The starting design is a nanobody, a single antibody domain, modelled against Ptp, a low molecular weight protein-tyrosine phosphatase from Bacillota. All structures and effects on binding described here come from computation, with no experiment behind them.

Target: MKILLVCTGNTCRSPMAEGILKRLLPDCDISSAGIATQDGLSASENALLAMSEIGIDISAHKSRRISGDDAQNSDLILCMTRGHKMFFNNVKGNTFTLGEFAGVDEEVSDPYGAELDEYRACRDQLQRLLEIIAEKIKTQE

Starting nanobody: QVQLVESGGGLVQVGGSLRLSCVVSGSVSRLLVMGWYRQAPGKRREMVADIIIGSHINYAGSVKGRFTISRDNAKKTSYLQMNNVKPEDTGVYYCRLLSKGLYWGQGTQVTVSS

Structure prediction before any mutation:
Amino acid sequence: MKILLVCTGNTCRSPMAEGILKRLLPDCDISSAGIATQDGLSASENALLAMSEIGIDISAHKSRRISGDDAQNSDLILCMTRGHKMFFNNVKGNTFTLGEFAGVDEEVSDPYGAELDEYRACRDQLQRLLEIIAEKIKTQE
Amino acid sequence: QVQLVESGGGLVQVGGSLRLSCVVSGSVSRLLVMGWYRQAPGKRREMVADIIIGSHINYAGSVKGRFTISRDNAKKTSYLQMNNVKPEDTGVYYCRLLSKGLYWGQGTQVTVSS
């Protein structure tokens, strides 16, 4: 199953989400991308620090701009906000926000430009949502 | 293999009701999202409703309050209850499944007449 995680810059929210979800779903093909970014940027320093605190190394992450092929080639697209979801015009029925798929009414706010504590809060929110999502996705193979 | 078979389509009068069913057959993993899409002649296929396992139901704005989606996991079936139908509801209705992959049914015709 190919899962794409989406935020704006692919340097804060979606790299953290990718790291968490890869740990929860090691048998899935998990990647991330940004709607408005350039290729090759590193994850933000505060994202690296927040993730290292829970034992996840995202230091190899490089940002990627989303492409039209991503929508066609993904089984599931998980977005941080409703704004990101609306970008995809969900013709394939495979695009949801994290909150929507987890069954809770929340969006993942952008921590960009904030202190480490905001990144920790974002990480903890992502962990909670992605644990619910991963449990829904797991199959008894 | 996995097959999605829609039923319950047909002719219905304006203001009337119709219930569509979609049965999933074959060896499938977890039924993550079940949905209904429709396509009117000359238009693109559009989402009508979907239901995420253990989670939210989404409706297109044009059908909210008139249509109800439900699922029976034991029967591997989704239902679309269409009430107070309008001429713009005419089209081919397709069942949609997200599991390990993405699947479509063959479609069932719904025609709303005055």

Residues are numbered sequentially along each chain, not by an antibody scheme. In the binder's CDR1 loop, L32 rests on target M1 and I137, and V33 on the strand residue F96. In CDR2, I52 covers target F96, E100 and F101, I53 makes a backbone hydrogen bond to K136, H56 lies against E100 and G103, and N58 hydrogen-bonds to E100. Binder Y37 in the framework, with R96 and L102 in CDR3, meets the target's K92–N94 loop.

True or false: I52G/I53R/S55V makes the nanobody a weaker binder of the target.

Prediction: True, it becomes weaker, and no reliable pose emerges. Glycine removes the CDR2 side chain covering target F96 and F101, while arginine puts a positive charge beside target K136. Binder S55 has no steady contact to lose. The mutations come together, so none can be blamed alone.

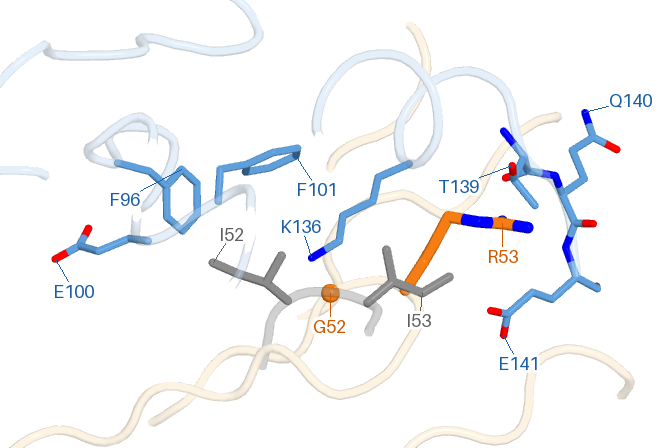
I52G and I53R near target F96, F101 and K136, with old side chains gray, new ones orange and target residues blue. In every panel, a dashed line is a polar contact in that particular model; a bond that most other predictions lack is treated as absent in the text.

Does I52K/R96Y strengthen binding to the target?

Prediction: No, binding gets weaker, and the model cannot place the binder with confidence. Lysine brings a charge to a largely aromatic patch, and tyrosine replaces the CDR3 arginine that hydrogen-bonds to the backbone of target K92. Either could be costly.

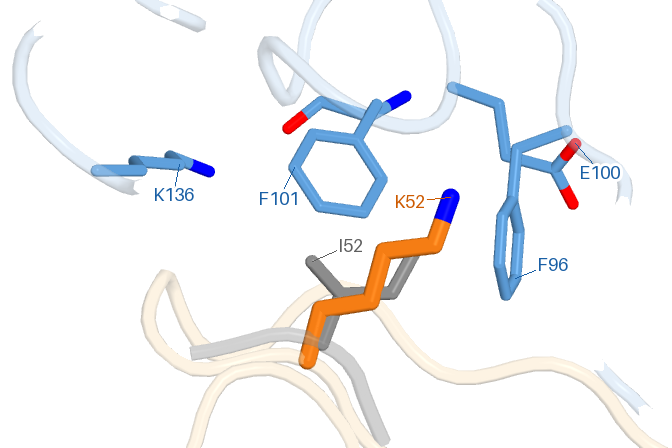
I52K laid onto the earlier pose, near target F96, E100 and F101.

Can I order S55R without worrying about losing binding?

Prediction: No, binding likely drops, and the pose becomes uncertain. This CDR2 serine has no lasting hold on the target, so lost contacts do not explain the result. A long, positive side chain may crowd the loop or be repelled by target K136.

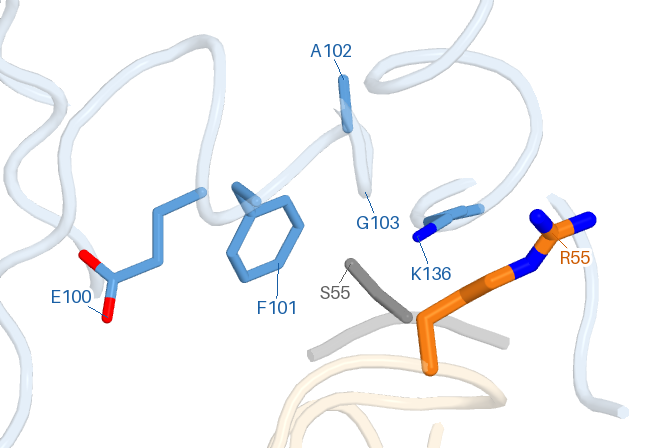
S55R near target E100, G103 and K136.

True or false: R30K/N58L/G101R weakens binding.

Prediction: False, it becomes stronger. In CDR1, R30 only grazes the target, whereas K30 hydrogen-bonds to the backbone of K136, I137 and T139, where a helix ends. Binder L58 trades a hydrogen bond to target E100 for packing on F96 and E100. Binder position 101 just brushes target D75 before and after. The contacts suggest K30 and L58 matter most, though neither is isolated. All three mutations carry forward.

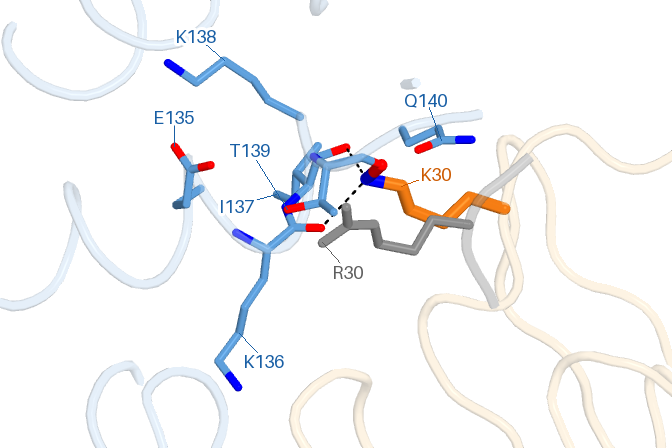
R30K beside target K136, I137 and T139.

Does R96K tighten the binder's hold on the target?

Prediction: Yes, it strengthens binding greatly. In the best design so far, binder R96 hydrogen-bonds to the backbone of target K92 and G93. Lysine keeps only the bonding and packing with G93, and binder L102 leaves target N94. The contacts do not explain so large a gain, though the slimmer lysine may fit this loop more easily. R96K is kept.

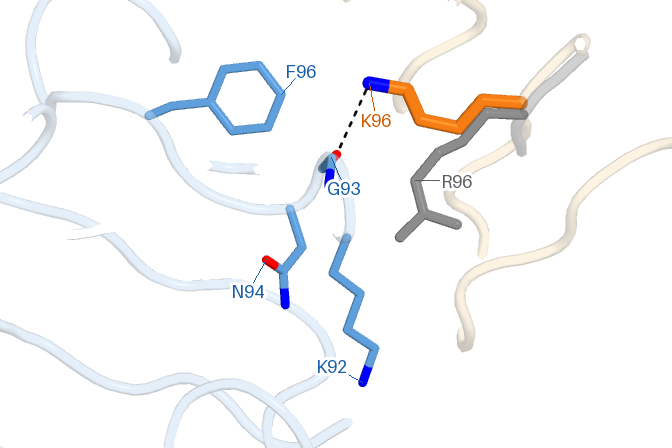
R96K beside target K92, G93 and N94.

Can I order H56N and expect to keep binding?

Prediction: Yes, binding should improve. Both side chains pack on target G103, so the contacts show no clear cause. A small, neutral amide may suit the exposed backbone there better than a ring does. H56N joins the best design so far.

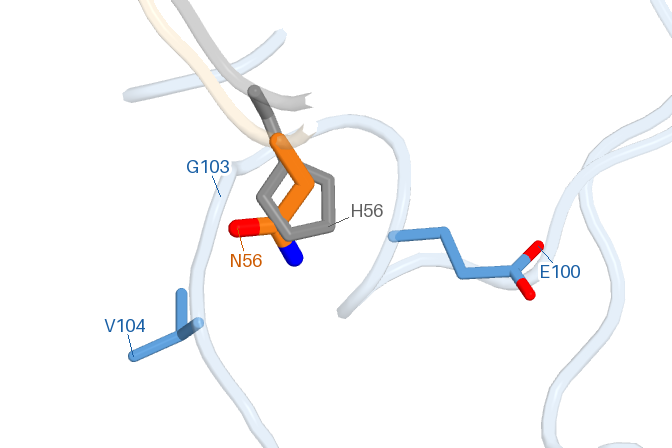
H56N near target E100 and G103.

True or false: N56M makes the nanobody a weaker binder.

Prediction: True, it becomes weaker. Methionine still lies on target G103, but it is longer and lacks the amide's hydrogen-bonding ability. Binder L32 gains contact with target M1, while binder K30 loses its bonds to K136 and T139, suggesting that the binder shifts. N56 stays.

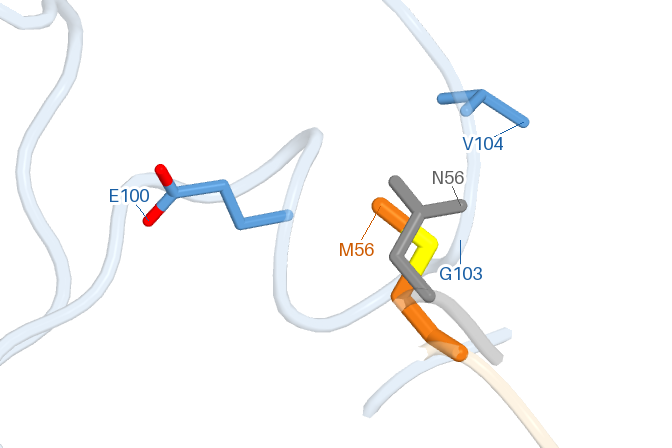
N56M near target E100 and G103.

Does L32I/L102I strengthen binding?

Prediction: Yes, it does. Binder position 32 moves from target K136 and I137 to F101 and I137, a more hydrophobic setting, and binder position 102 moves from target K92 to N94. Binder L98 now reaches F101, and binder K30 exchanges T139 for the backbone of E135 and K138. The branched isoleucines may seat the loops better, but their shares cannot be separated. Both carry forward.

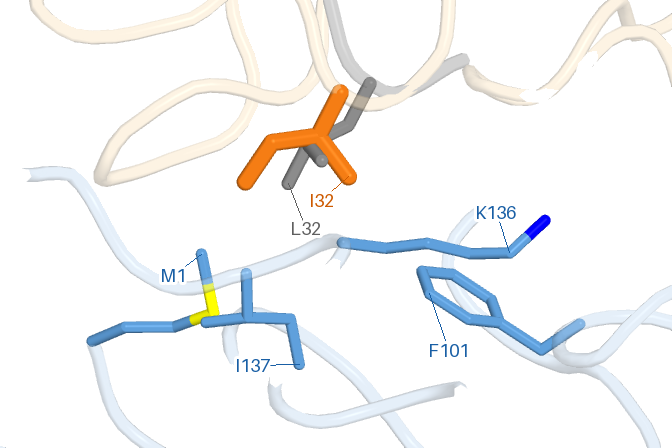
L32I among target M1, F101, K136 and I137.

Can I order N56Q/K96L/L98Y without risking binding?

Prediction: No, binding likely drops sharply, with no dependable pose. In the best design so far, binder N56 hydrogen-bonds to target K136 and the backbone of E100 and F101, and the longer glutamine may overshoot them. Leucine cannot supply the side-chain bond from binder K96 to target G93. Tyrosine may be too large where binder L98 meets target M1 and F101.

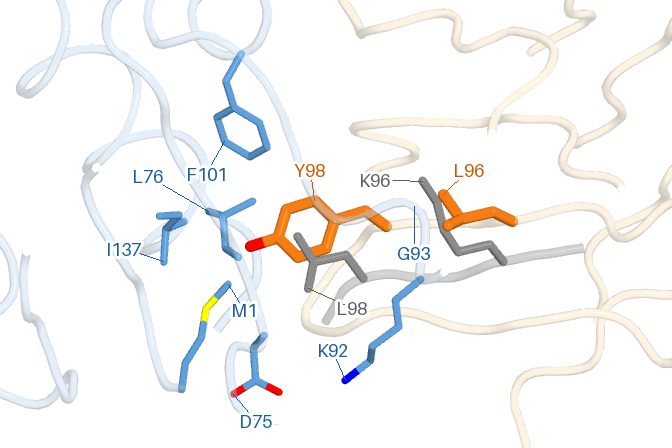
K96L and L98Y near target M1, G93 and F101.

True or false: I53V/I57T/S99A weakens binding.

Prediction: False; binding barely shifts. Valine preserves the backbone bond and packing with target K136. Binder position 57 stays without a steady contact, and position 99 only skims target M1. Binder L98 loses touch with target F101 at no evident cost. These mutations are not kept.

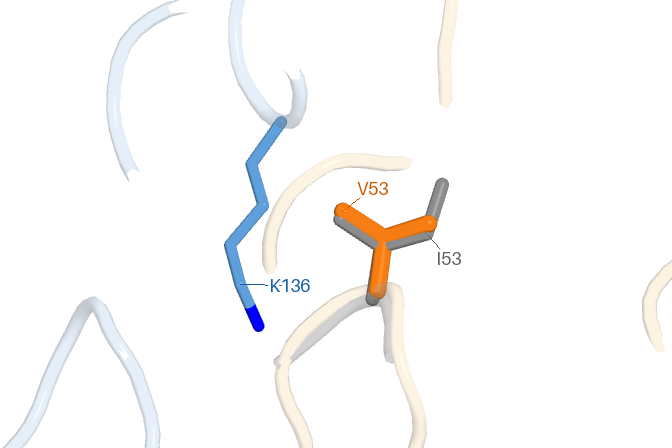
I53V beside target K136.

Does I53D/N56H/L98Y strengthen binding to the target?

Prediction: No, binding gets much weaker, and no convincing pose is found. Aspartate might attract target K136, but it gives up the hydrophobic surface that rests on that residue. Histidine undoes the earlier gain at binder position 56, and tyrosine again adds bulk by target M1 and F101. Both designs with L98Y fare badly, which is suggestive but does not isolate it.

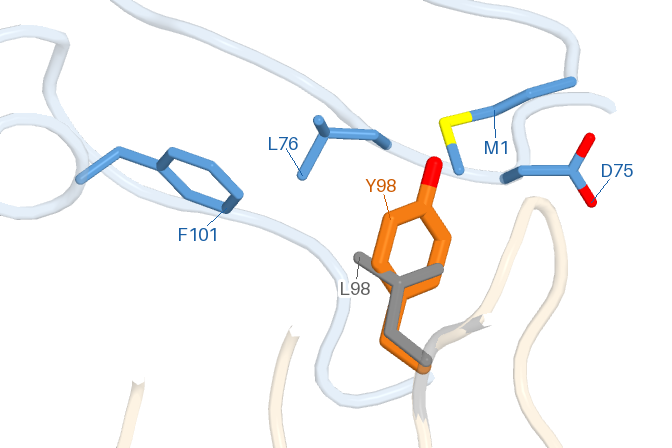
L98Y laid onto the earlier pose, near target M1, L76 and F101.

Can I order I53V alone without worrying about losing binding?

Prediction: Yes, binding should hold steady. The hydrogen bond to target K136 uses the binder's backbone, and the shorter valine still packs there, so isoleucine's extra carbon seems dispensable. With nothing gained, I53 stays.

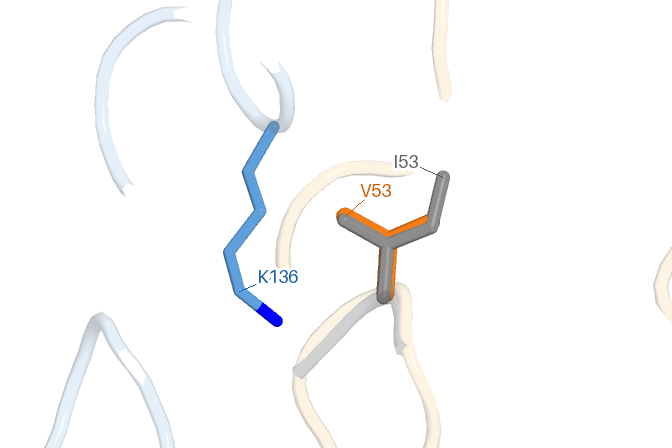
I53V next to target K136.

True or false: I52W makes the nanobody a weaker binder.

Prediction: True, it becomes far weaker and has no trustworthy pose. Binder I52 sits against target F96 and F101. Tryptophan is hydrophobic too, so its large, rigid ring system is the likely problem. The space appears to suit a medium-sized side chain.

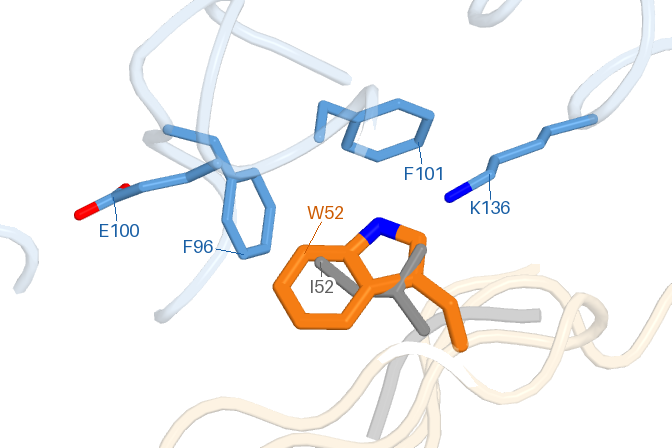
I52W against target F96, E100 and F101.

Does I32E/L98R/K100F improve binding?

Prediction: No, binding gets much weaker, and the binder's placement is unresolved. Binder I32 and L98 together cover target F101, I137 and M1, and both become charged. Burying charges on this greasy surface probably costs more than changing binder K100, which only grazes target M1 and D75, though the effects are not separated.

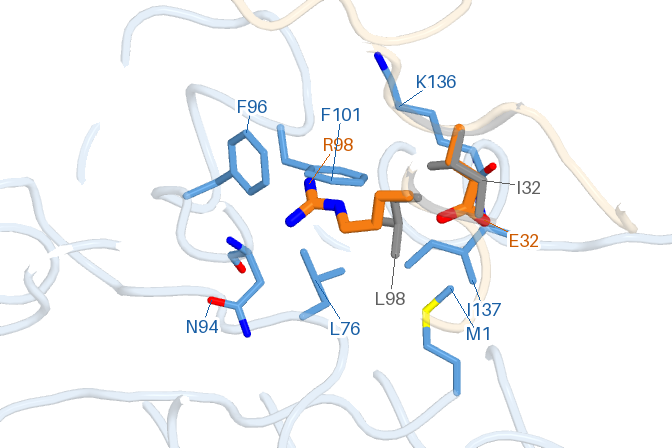
I32E and L98R laid onto the earlier pose, near target M1, F101 and I137.

Can I order S29T/I52A and expect to keep binding?

Prediction: No, binding likely falls steeply, again without a reliable pose. Binder S29 hardly reaches target T139, and threonine is a modest change. Alanine is the likelier cause, since it would leave a gap over target F96 and F101. Every replacement of I52 tried, smaller, larger or charged, comes with an uncertain pose.

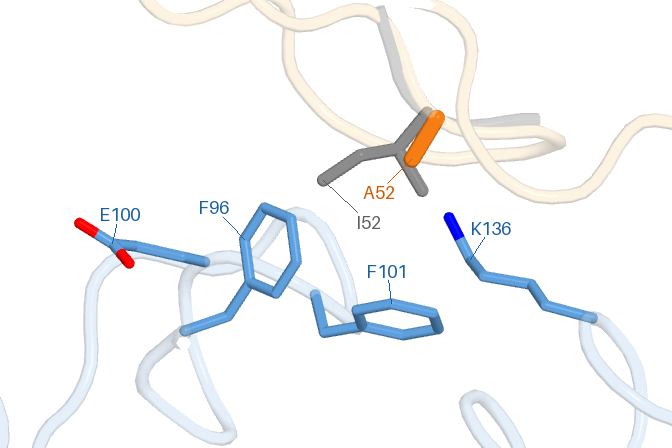
I52A laid onto the earlier pose, near target F96 and F101.

True or false: I53V/S55G weakens binding.

Prediction: False; binding hardly changes. Valine again holds target K136, and glycine, like serine, makes no steady contact, although binder L98 slips off target F101. Set beside S55R, this suggests that binder position 55 tolerates small residues. The best design so far is unchanged.

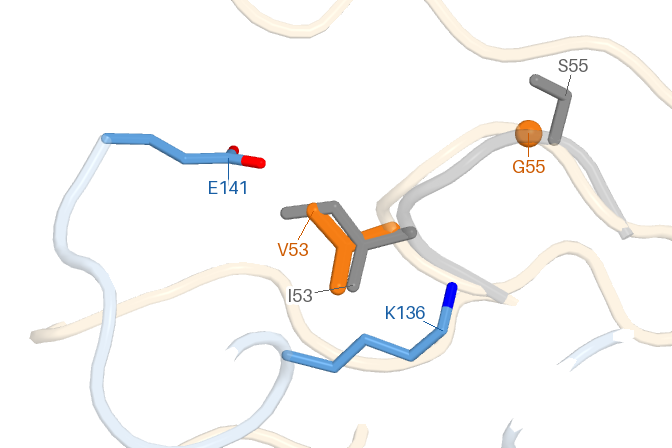
I53V and S55G near target K136 and E141.

Does K30N strengthen binding?

Prediction: No, binding gets weaker. Binder K30 hydrogen-bonds to the backbone of target E135, K136 and K138, whereas asparagine bonds to that of I137 and T139. Binder I53 gains contact with T139, but binder L98 loses target M1. A helix end exposes carbonyl oxygens, which probably favor lysine's reach and positive tip over a short amide. K30 stays.

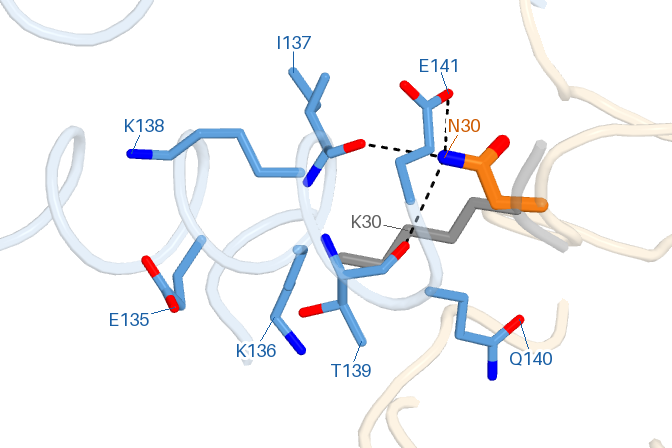
K30N beside target residues E135 to T139.

Can I order N56D/L58V without worrying about losing binding?

Prediction: No, binding likely drops. Aspartate forms a salt bridge with target K136 but loses the bonds to the backbone of E100 and F101, probably because it cannot donate hydrogen bonds as asparagine does. Valine keeps target E100 but no longer reaches F96. Binder I53 also loses its bond to K136, and binder L98 its contact with F101. The salt bridge evidently does not make up for these losses, and neither mutation is kept.

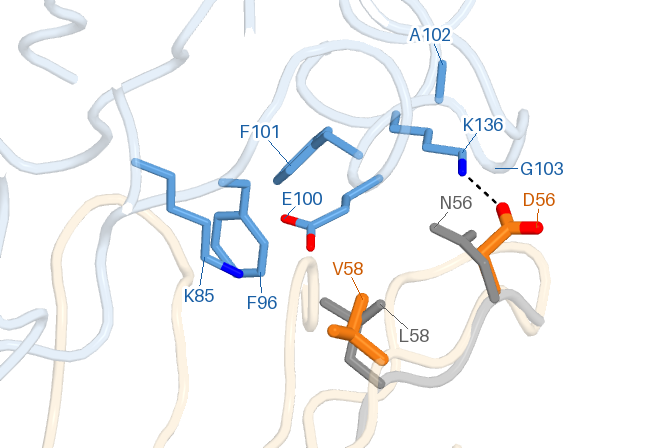
N56D and L58V near target F96, E100, F101 and K136.

The best design overall carries R30K/L32I/H56N/N58L/R96K/G101R/L102I. It has a confidently modelled interface and is predicted to bind far more strongly than the start.

Final nanobody: QVQLVESGGGLVQVGGSLRLSCVVSGSVSKLIVMGWYRQAPGKRREMVADIIIGSNILYAGSVKGRFTISRDNAKKTSYLQMNNVKPEDTGVYYCKLLSKRIYWGQGTQVTVSS

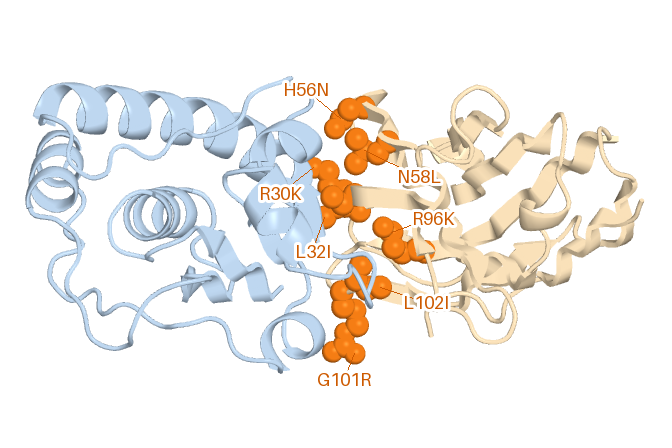
The final complex, with the target pale blue, the binder pale orange and side chains that differ from the start as orange spheres.

Against this target, the predictions favor medium-sized aliphatic side chains over the patch formed by F96, F101, I137 and M1. Binder I32, V33, I52, L58 and L98 provide that cover, and isoleucine or valine serves at binder position 53, against target K136.

Around the patch, they favor hydrogen-bond donors that reach the target's backbone: lysine at binder position 30 for the helix end near K136, asparagine at 56 for E100 and F101, and lysine at 96 for G93, with binder I102 resting on nearby N94.

They argue against tryptophan at binder position 52, arginine at 55, methionine at 56 and asparagine at 30. With less certainty, because the mutations come in groups, they also discourage shrinking binder I52, placing charges on the hydrophobic patch, putting tyrosine at binder position 98, and trading the backbone bonds of binder N56 for a salt bridge.